Client: The target is a transposase from Bacillales, and the binder is a nanobody numbered sequentially along its chain.
Target sequence: MKNKLYVSILHRQVYPGPNVAPWEFAIEADSRVEEVFSKLFSQISDVELTNFLRSHLPAIPYHLDKENHQIDLRTMKLYALVHEYGDEESKKFVESLPYFR
Starting nanobody: QVQLVETGGGLVQAGGSLRLSCATSGFSIIGLNVGWYRQAPGKERELVASISFDGDINYADSVKGRFTISRDNAKNTISLEMNSLKPDDTAVYYCNIKSPIRSDSENWGQGTQVTVSS

Modelled complex:
Amino acid sequence: MKNKLYVSILHRQVYPGPNVAPWEFAIEADSRVEEVFSKLFSQISDVELTNFLRSHLPAIPYHLDKENHQIDLRTMKLYALVHEYGDEESKKFVESLPYFR
Amino acid sequence: QVQLVETGGGLVQAGGSLRLSCATSGFSIIGLNVGWYRQAPGKERELVASISFDGDINYADSVKGRFTISRDNAKNTISLEMNSLKPDDTAVYYCNIKSPIRSDSENWGQGTQVTVSS
Repeated sequence: MKNKLYVSILHRQVYPGPNVAPWEFAIEADSRVEEVFSKLFSQISDVELTNFLRSHLPAIPYHLDKENHQIDLRTMKLYALVHEYGDEESKKFVESLPYFR
Repeated sequence: QVQLVETGGGLVQAGGSLRLSCATSGFSIIGLNVGWYRQAPGKERELVASISFDGDINYADSVKGRFTISRDNAKNTISLEMNSLKPDDTAVYYCNIKSPIRSDSENWGQGTQVTVSS
């Protein structure tokens, strides 16, 4: 069963209604798609935590560009989901992004 | 947690230069409008420079030719290079990101002070 959900990529949240918090995209998705959004958001949060720990542990080397690339890749996957399950306005916006497809 | 952190502010003599940087943490700036705003004491916050999600760059008339905005998607940073600084440029400078579709979906940095002495 598909439900209308409200997604904020900026705030990394999925809301059940339009009045919960600021959002960018409305989608119609079943629980499997909702879980994919949540997993992608969690993976971005894991990269952020790793970046934070490395910057506070001076003996551990890190590559900031590599972590940012991982965040960029997951962000593009989120936009692809918005393109698939979003309304017409959302689809048109995603098609206007650089590097889409 | 999405955070914007400004660096590079400080005290500089008129005619000098500063480079402001805004680091984003926990998300990509892909698909967002990004910009720098400033607020002098007793004045409203005003746009200084912006880059739209699709690459269009805009400057306030008062800074054209002196300031350069850039974005580095690989580093998830937004920069403002400020040259030929004037006392009138004294303000707190804020980094901002916002959705081009829904402008109420946005984030602001805490700001960095720029002071230009004569």
Every structure and binding outcome discussed here is a computer estimate, drawn from predicted interfaces; none has been measured. The first mutant combines three replacements: F53R in CDR2, and P100L and I101L in CDR3. What do the old residues touch, and how does it fare?

Consultant: F53 rests against the target's F93 and L97, P100 against F93, and I101 against F25 and F93. The mutant is expected to reduce affinity sharply, so the starting design stays the best so far. The model gives no dependable pose, so the new contacts are unknown. One likely factor is R53, which would put a charge beside greasy F93 and L97, but the three replacements can't be separated.

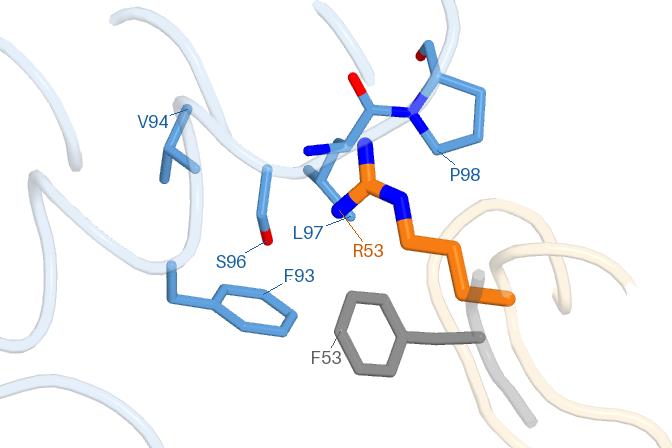
F53R modelled onto the earlier design's pose, with the old side chain gray, the new one orange, and the target's F93, S96 and L97 among the residues in blue. Dashes in these pictures mark polar contacts in a single prediction; some don't hold up in repeat predictions, and the text doesn't count them.

Client: Next is a single replacement in CDR3, S105V. What does the serine do?

Consultant: S105 hydrogen-bonds to the target's E24 and lies against it. Replacing it is predicted to leave binding about level, so the best design so far is unchanged. V105 gives up the hydrogen bond but reaches L10, P22, W23 and E24, while the binder's S99 also settles against E24. Perhaps the added nonpolar contact roughly offsets the lost polar one.

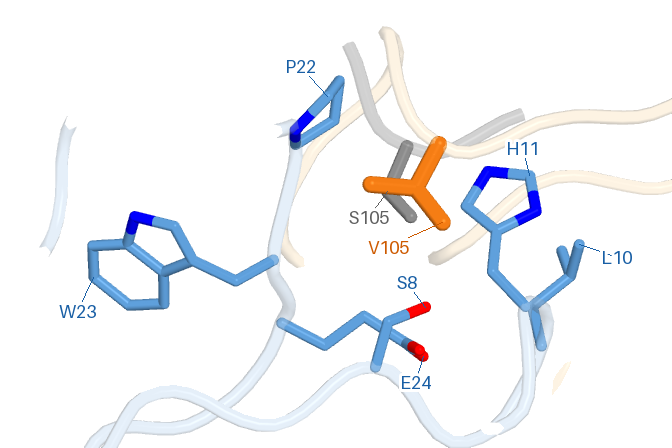
S105V, shown with the target's L10, P22, W23 and E24.

Client: What if position 105 becomes a lysine, in a mutant that pairs S105K with P100S?

Consultant: P100 sits against the target's F93, and S105 bonds to E24. This pair is predicted to impair binding severely, and neither replacement is kept. No trustworthy pose emerges. A lysine near acidic E24 sounds reasonable on charge alone, so the loss may owe something to S100, which is smaller and more polar than proline beside F93. The pairing leaves that unsettled.

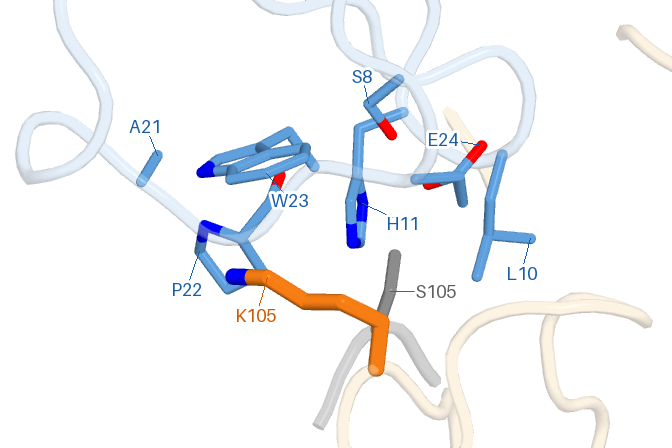
S105K modelled onto the earlier design's pose, near the target's P22, W23 and E24.

Client: Then an acid at the same position: S105D, together with G26E in CDR1 and F53L in CDR2.

Consultant: G26 makes a hydrogen bond to the target's R12 through its backbone, F53 covers F93 and L97, and S105 bonds to E24. The triple mutant is expected to cost a great deal of affinity, and the starting design remains the best. Its pose is too uncertain to read contacts from. D105 would bring a negative charge towards E24, a plausible source of repulsion, though the blame can't be assigned to one replacement.

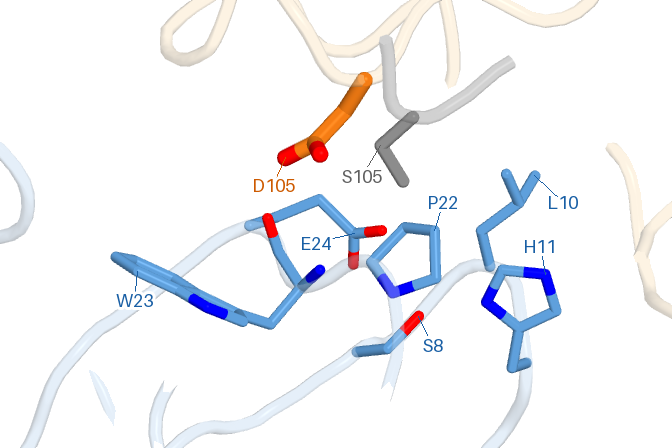
S105D, shown near the target's W23 and E24.

Client: Now position 53 alone, with F53Y.

Consultant: The phenylalanine lies against the target's F93 and L97. The tyrosine is predicted to improve binding, and Y53 is carried forward into the best design so far. It keeps both of those contacts and adds a hydrogen bond to S96. In the framework, N73 gains a hydrogen bond to Y99 and K75 a contact with D65. The likely reason is that tyrosine stays aromatic while its hydroxyl offers something polar to S96.

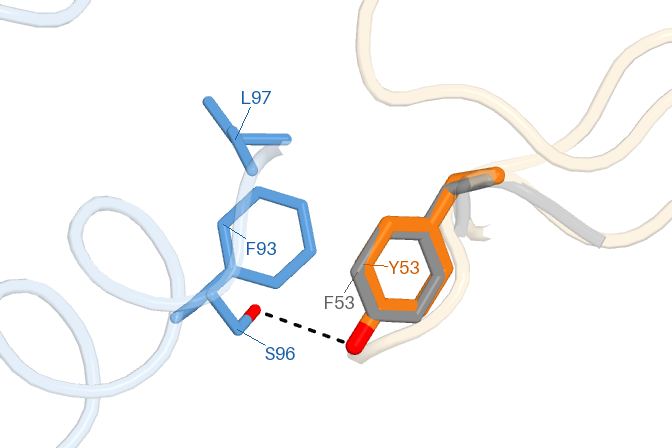
F53Y, shown with the target's F93, S96 and L97.

Client: With Y53 in place, what about N107Y, late in CDR3?

Consultant: N107 only grazes the target's L10 and H11. The larger residue is expected to reduce affinity, and N107 stays. That happens even though Y107 lies against L10 and H11, hydrogen-bonds to H11, and is joined by F27 on L10. Meanwhile N73 loses its bond to Y99, and K75 loses its contact with D65 and its backbone bond to N68. The gains at one edge may not pay for those losses.

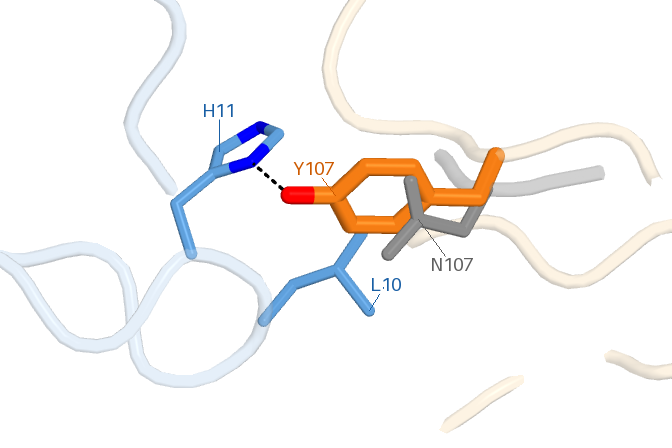
N107Y, shown with the target's L10 and H11.

Client: The next mutant carries G26Y and I30R in CDR1, plus S99N in CDR3.

Consultant: G26 bonds to R12 through its backbone. I30 nestles against the target's D72, M76 and Y99, and its backbone bonds to Y79. S99 has only marginal contact with L10 and E24. Together the replacements are predicted to weaken binding badly, and all three are dropped. The new contacts can't be read with any confidence. Swapping a greasy isoleucine for a charged arginine beside M76 and Y99 is a plausible cost, but not an isolated one.

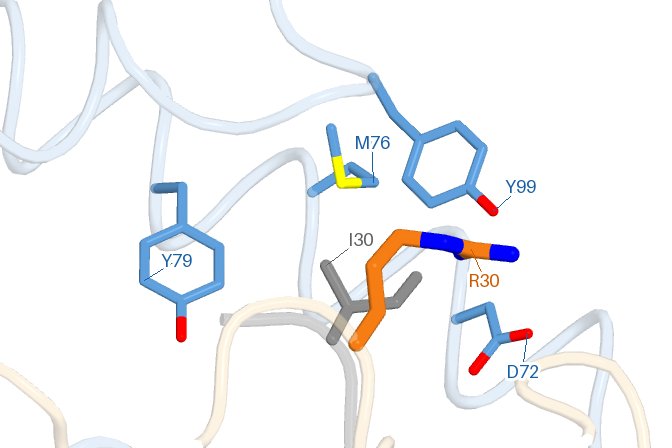
I30R modelled onto the earlier design's pose, near the target's D72, M76, Y79 and Y99.

Client: How about F27S in CDR1 with E106Q in CDR3?

Consultant: Neither old residue does much: F27 brushes the target's I71, and E106 skims L10 and H11. This mutant is predicted to improve binding, and both S27 and Q106 join Y53 in the best design so far. The contacts don't explain why. S27 makes only faint contact with I9, L10 and I71, Q106 touches what E106 did, and N73 and K75 lose their links to Y99 and D65. The credit belongs to the pair.

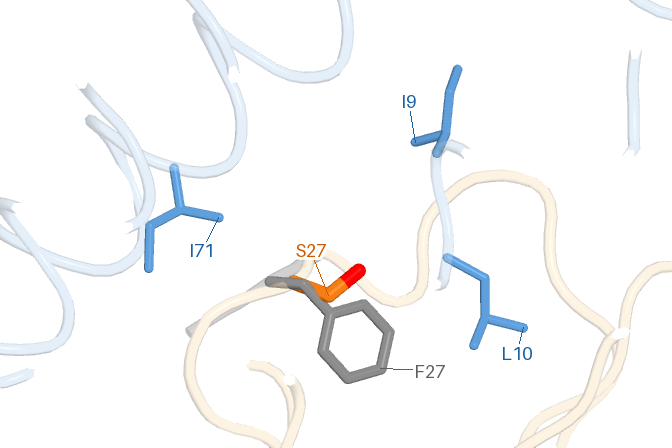
F27S, shown with the target's I9, L10 and I71.

Client: On this new background, does N107Y behave any differently?

Consultant: N107 now just grazes L10. The replacement is again expected to reduce affinity, this time by a large margin, so N107 is retained. Y107 once more reaches L10 and H11 and hydrogen-bonds to H11, but the binder's I97 loses its place against L10. A bulky tyrosine may be crowding out a neighbour that already used that surface.

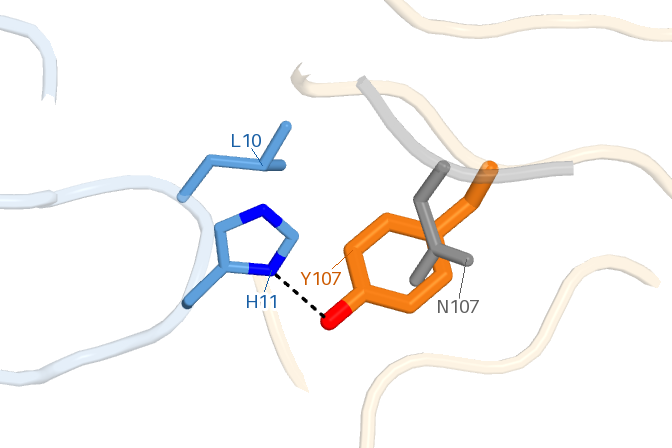
N107Y on the updated design, shown with the target's L10 and H11.

Client: Next come G26D in CDR1, with D104R and Q106L in CDR3.

Consultant: G26 supplies its backbone bond to R12, D104 slightly touches the target's P22, and Q106 skims L10 and H11. The outcome is a severe predicted loss of binding, and none of the three is adopted. With no reliable pose, the contacts can't explain the drop or say which replacement matters most.

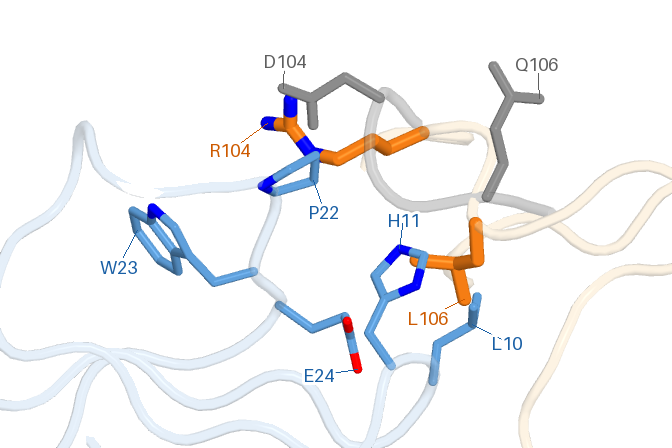
D104R and Q106L modelled onto the earlier design's pose, near the target's L10, H11 and P22.

Client: And N107Y in the company of two CDR2 replacements, S52T and D54L?

Consultant: S52 and D54 have no steady contact with the target, and N107 brushes L10. The combination is expected to reduce affinity strongly, leaving the best design so far untouched. T52 still contacts nothing steadily, L54 barely meets S96, and Y107 makes its usual contacts with L10 and H11. Lost are G26's backbone bond to R12, L32's contact with L10 and N76's bond to D72. Since N107Y alone does similar harm on this background, it probably contributes here.

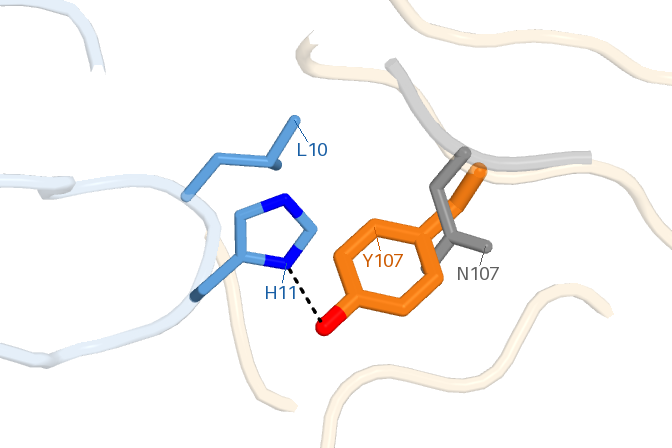
N107Y in the triple mutant, shown with the target's L10 and H11.

Client: What about acids at two positions, G26D and N107D, along with K98M in CDR3?

Consultant: G26 bonds to R12 through its backbone, while K98 and N107 each touch L10 only lightly. This mutant too is predicted to impair binding heavily, and it is set aside. D107 gains a hydrogen bond to H11, but M98 has no steady contact and D26 sits close to the target's E48. Two negative charges near each other likely repel, though the other replacements may share the blame. S28, L32 and K75 also lose contacts, with D72, L10 and N68 respectively.

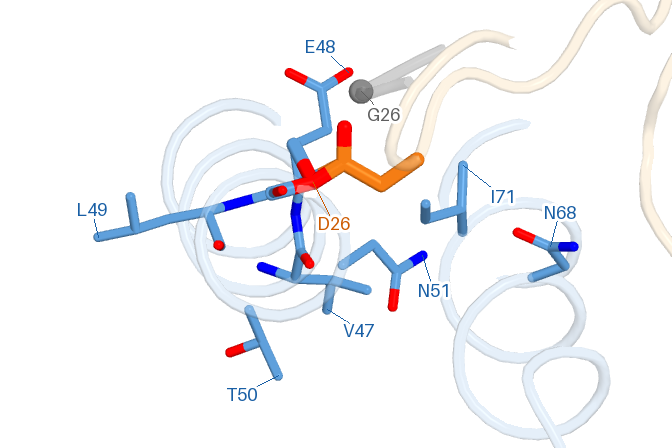
G26D, shown near the target's E48, N68 and I71.

Client: S105V returns, now paired with D54L.

Consultant: S105 bonds to E24 and lies against P22 and E24; D54 has no steady contact. The pair is expected to reduce affinity, and S105 and D54 both stay. V105 spreads over L10, H11, P22 and E24, S99 picks up a hydrogen bond to E24, and L54 scarcely reaches S96. However, R102 loses its contact with E24. Giving up the serine's polar link to an acid may matter, but D54L clouds the reading.

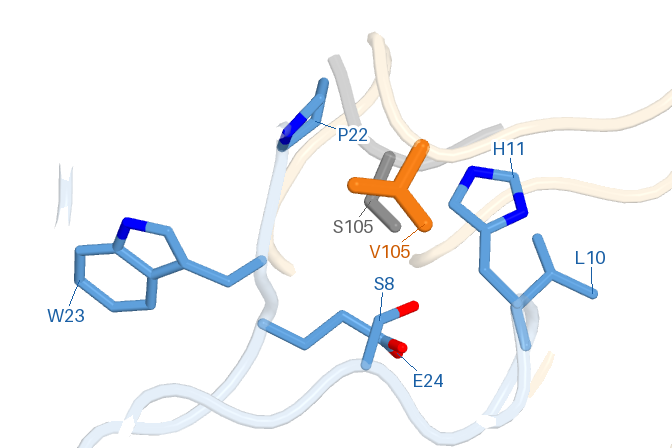
S105V in the double mutant, shown with the target's L10, H11, P22 and E24.

Client: And S105V with R102N, also in CDR3?

Consultant: The side chain of R102 hydrogen-bonds to the backbone of the target's W23 and lies against W23 and E24; S105 bonds to E24. Here binding is predicted to be essentially unchanged, so the best design so far keeps R102 and S105. N102 preserves the bond to W23's backbone without the arginine's wider contact. V105 covers L10, H11, P22, W23 and E24, S99 bonds to E24, and V2 reaches L10, while G26 loses its bond to R12. Gains and losses may simply balance.

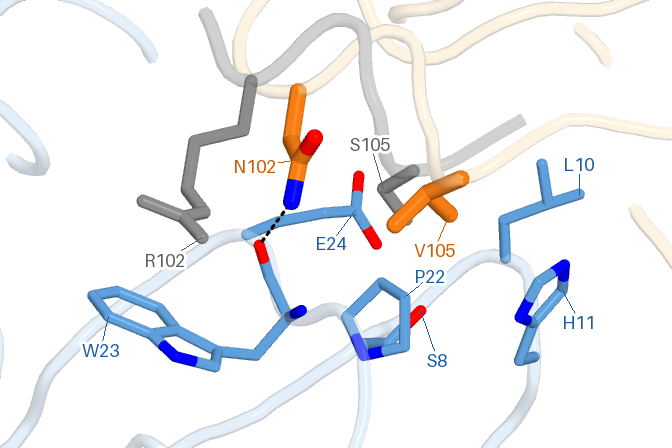
S105V and R102N, shown with the target's P22, W23 and E24.

Client: Then S105V by itself on this same background?

Consultant: The serine's contacts are as before: a bond to E24, and packing on P22 and E24. Alone, the valine is expected to lower affinity, and it is not kept. It touches L10, H11, P22 and E24, and S99 again bonds to E24, but R102 shifts from W23 and E24 to P22. Valine may disturb the neighbouring arginine, which would fit the milder result when R102 is already asparagine.

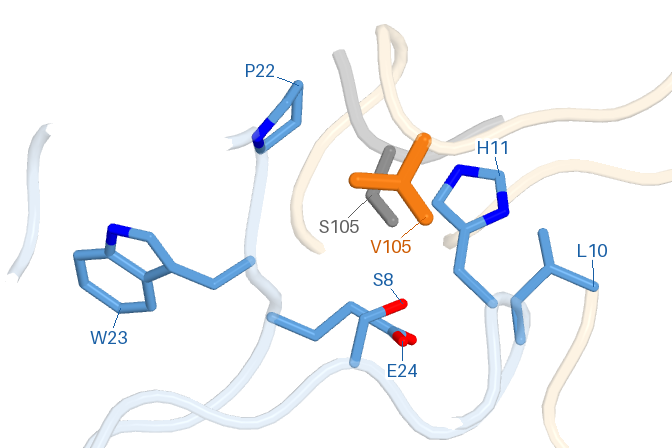
S105V alone on the updated design, shown with the target's L10, H11, P22 and E24.

Client: Consider two isoleucines replaced by more polar residues: I30S in CDR1 and I101H in CDR3.

Consultant: I30 sits against D72 and Y99, with a backbone bond to Y79, and I101 fills in against F25 and F93. Replacing both is predicted to damage binding greatly, so both isoleucines remain. The pose can't be trusted in detail. Losing nonpolar side chains beside the target's aromatic residues is a reasonable explanation, without showing which loss is greater.

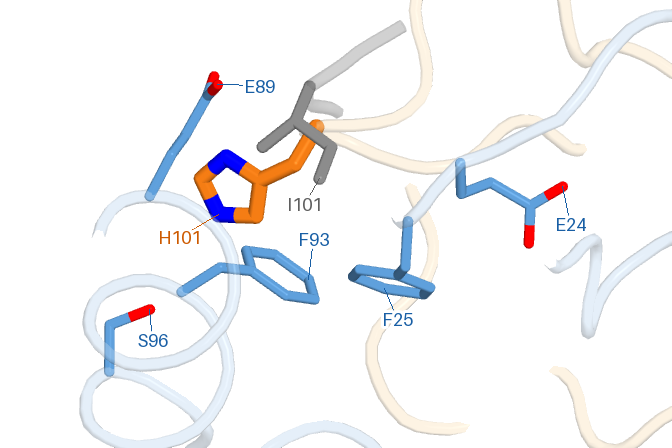
I101H modelled onto the earlier design's pose, near the target's F25 and F93.

Client: The next mutant has G26K in CDR1, with R102N and D104S in CDR3.

Consultant: G26 bonds to R12 through its backbone, R102 holds W23's backbone and lies against W23 and E24, and D104 barely meets P22. This mutant is predicted to improve binding, and all three replacements are carried forward. K26 keeps the backbone bond to R12, adds one to E48, and lies against E48. N102 retains the bond to W23's backbone, and S104 settles on P22. S28 loses its packing on D72. Lysine's positive charge probably suits acidic E48, but the three share the credit.

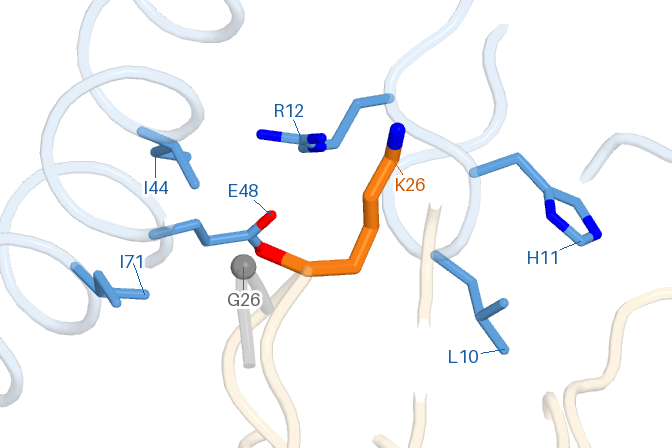
G26K, shown with the target's R12, I44 and E48.

Client: Where does that leave the design, and what does this target want from a binder?

Consultant: That last mutant is the overall best. It carries G26K, F27S, F53Y, R102N, D104S and E106Q, and is predicted to bind far better than the start, with moderate confidence in its interface.
Final nanobody: QVQLVETGGGLVQAGGSLRLSCATSKSSIIGLNVGWYRQAPGKERELVASISYDGDINYADSVKGRFTISRDNAKNTISLEMNSLKPDDTAVYYCNIKSPINSSSQNWGQGTQVTVSS

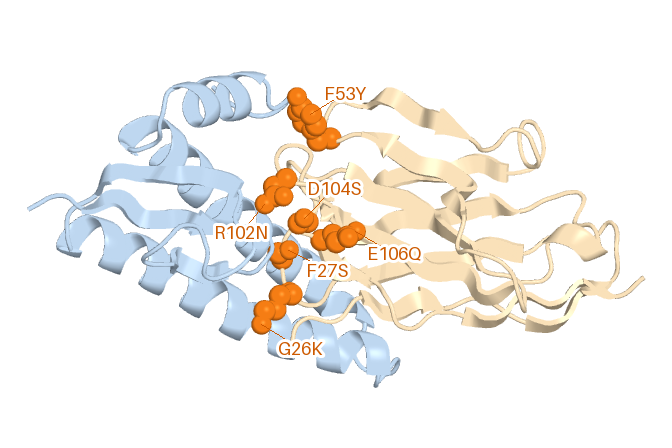
The whole final complex, with the target pale blue, the binder pale orange, and the side chains that differ from the start as orange spheres.

The predictions favor an aromatic residue with a hydroxyl at 53, to cover the target's F93 and L97 and bond to S96; this is the clearest lesson, because F53Y was tried alone. They also favor keeping nonpolar I30, P100 and I101 against the target's M76, Y99, F25 and F93, though every replacement there came in a combination.

At 26, lysine near E48 appears in an improved mutant, while aspartate, glutamate and tyrosine appear only in poor ones; a positive charge looks suitable and an acid risky. At 102, a small polar asparagine can keep the bond to W23's backbone. At 105, serine is the safer choice beside E24: valine never helps, and lysine and aspartate occur only in failing combinations.

Finally, the predictions advise against a bulky tyrosine at 107. It gains contacts with L10 and H11 every time, yet predicted binding falls every time, so new contacts count only if the rest of the interface survives them.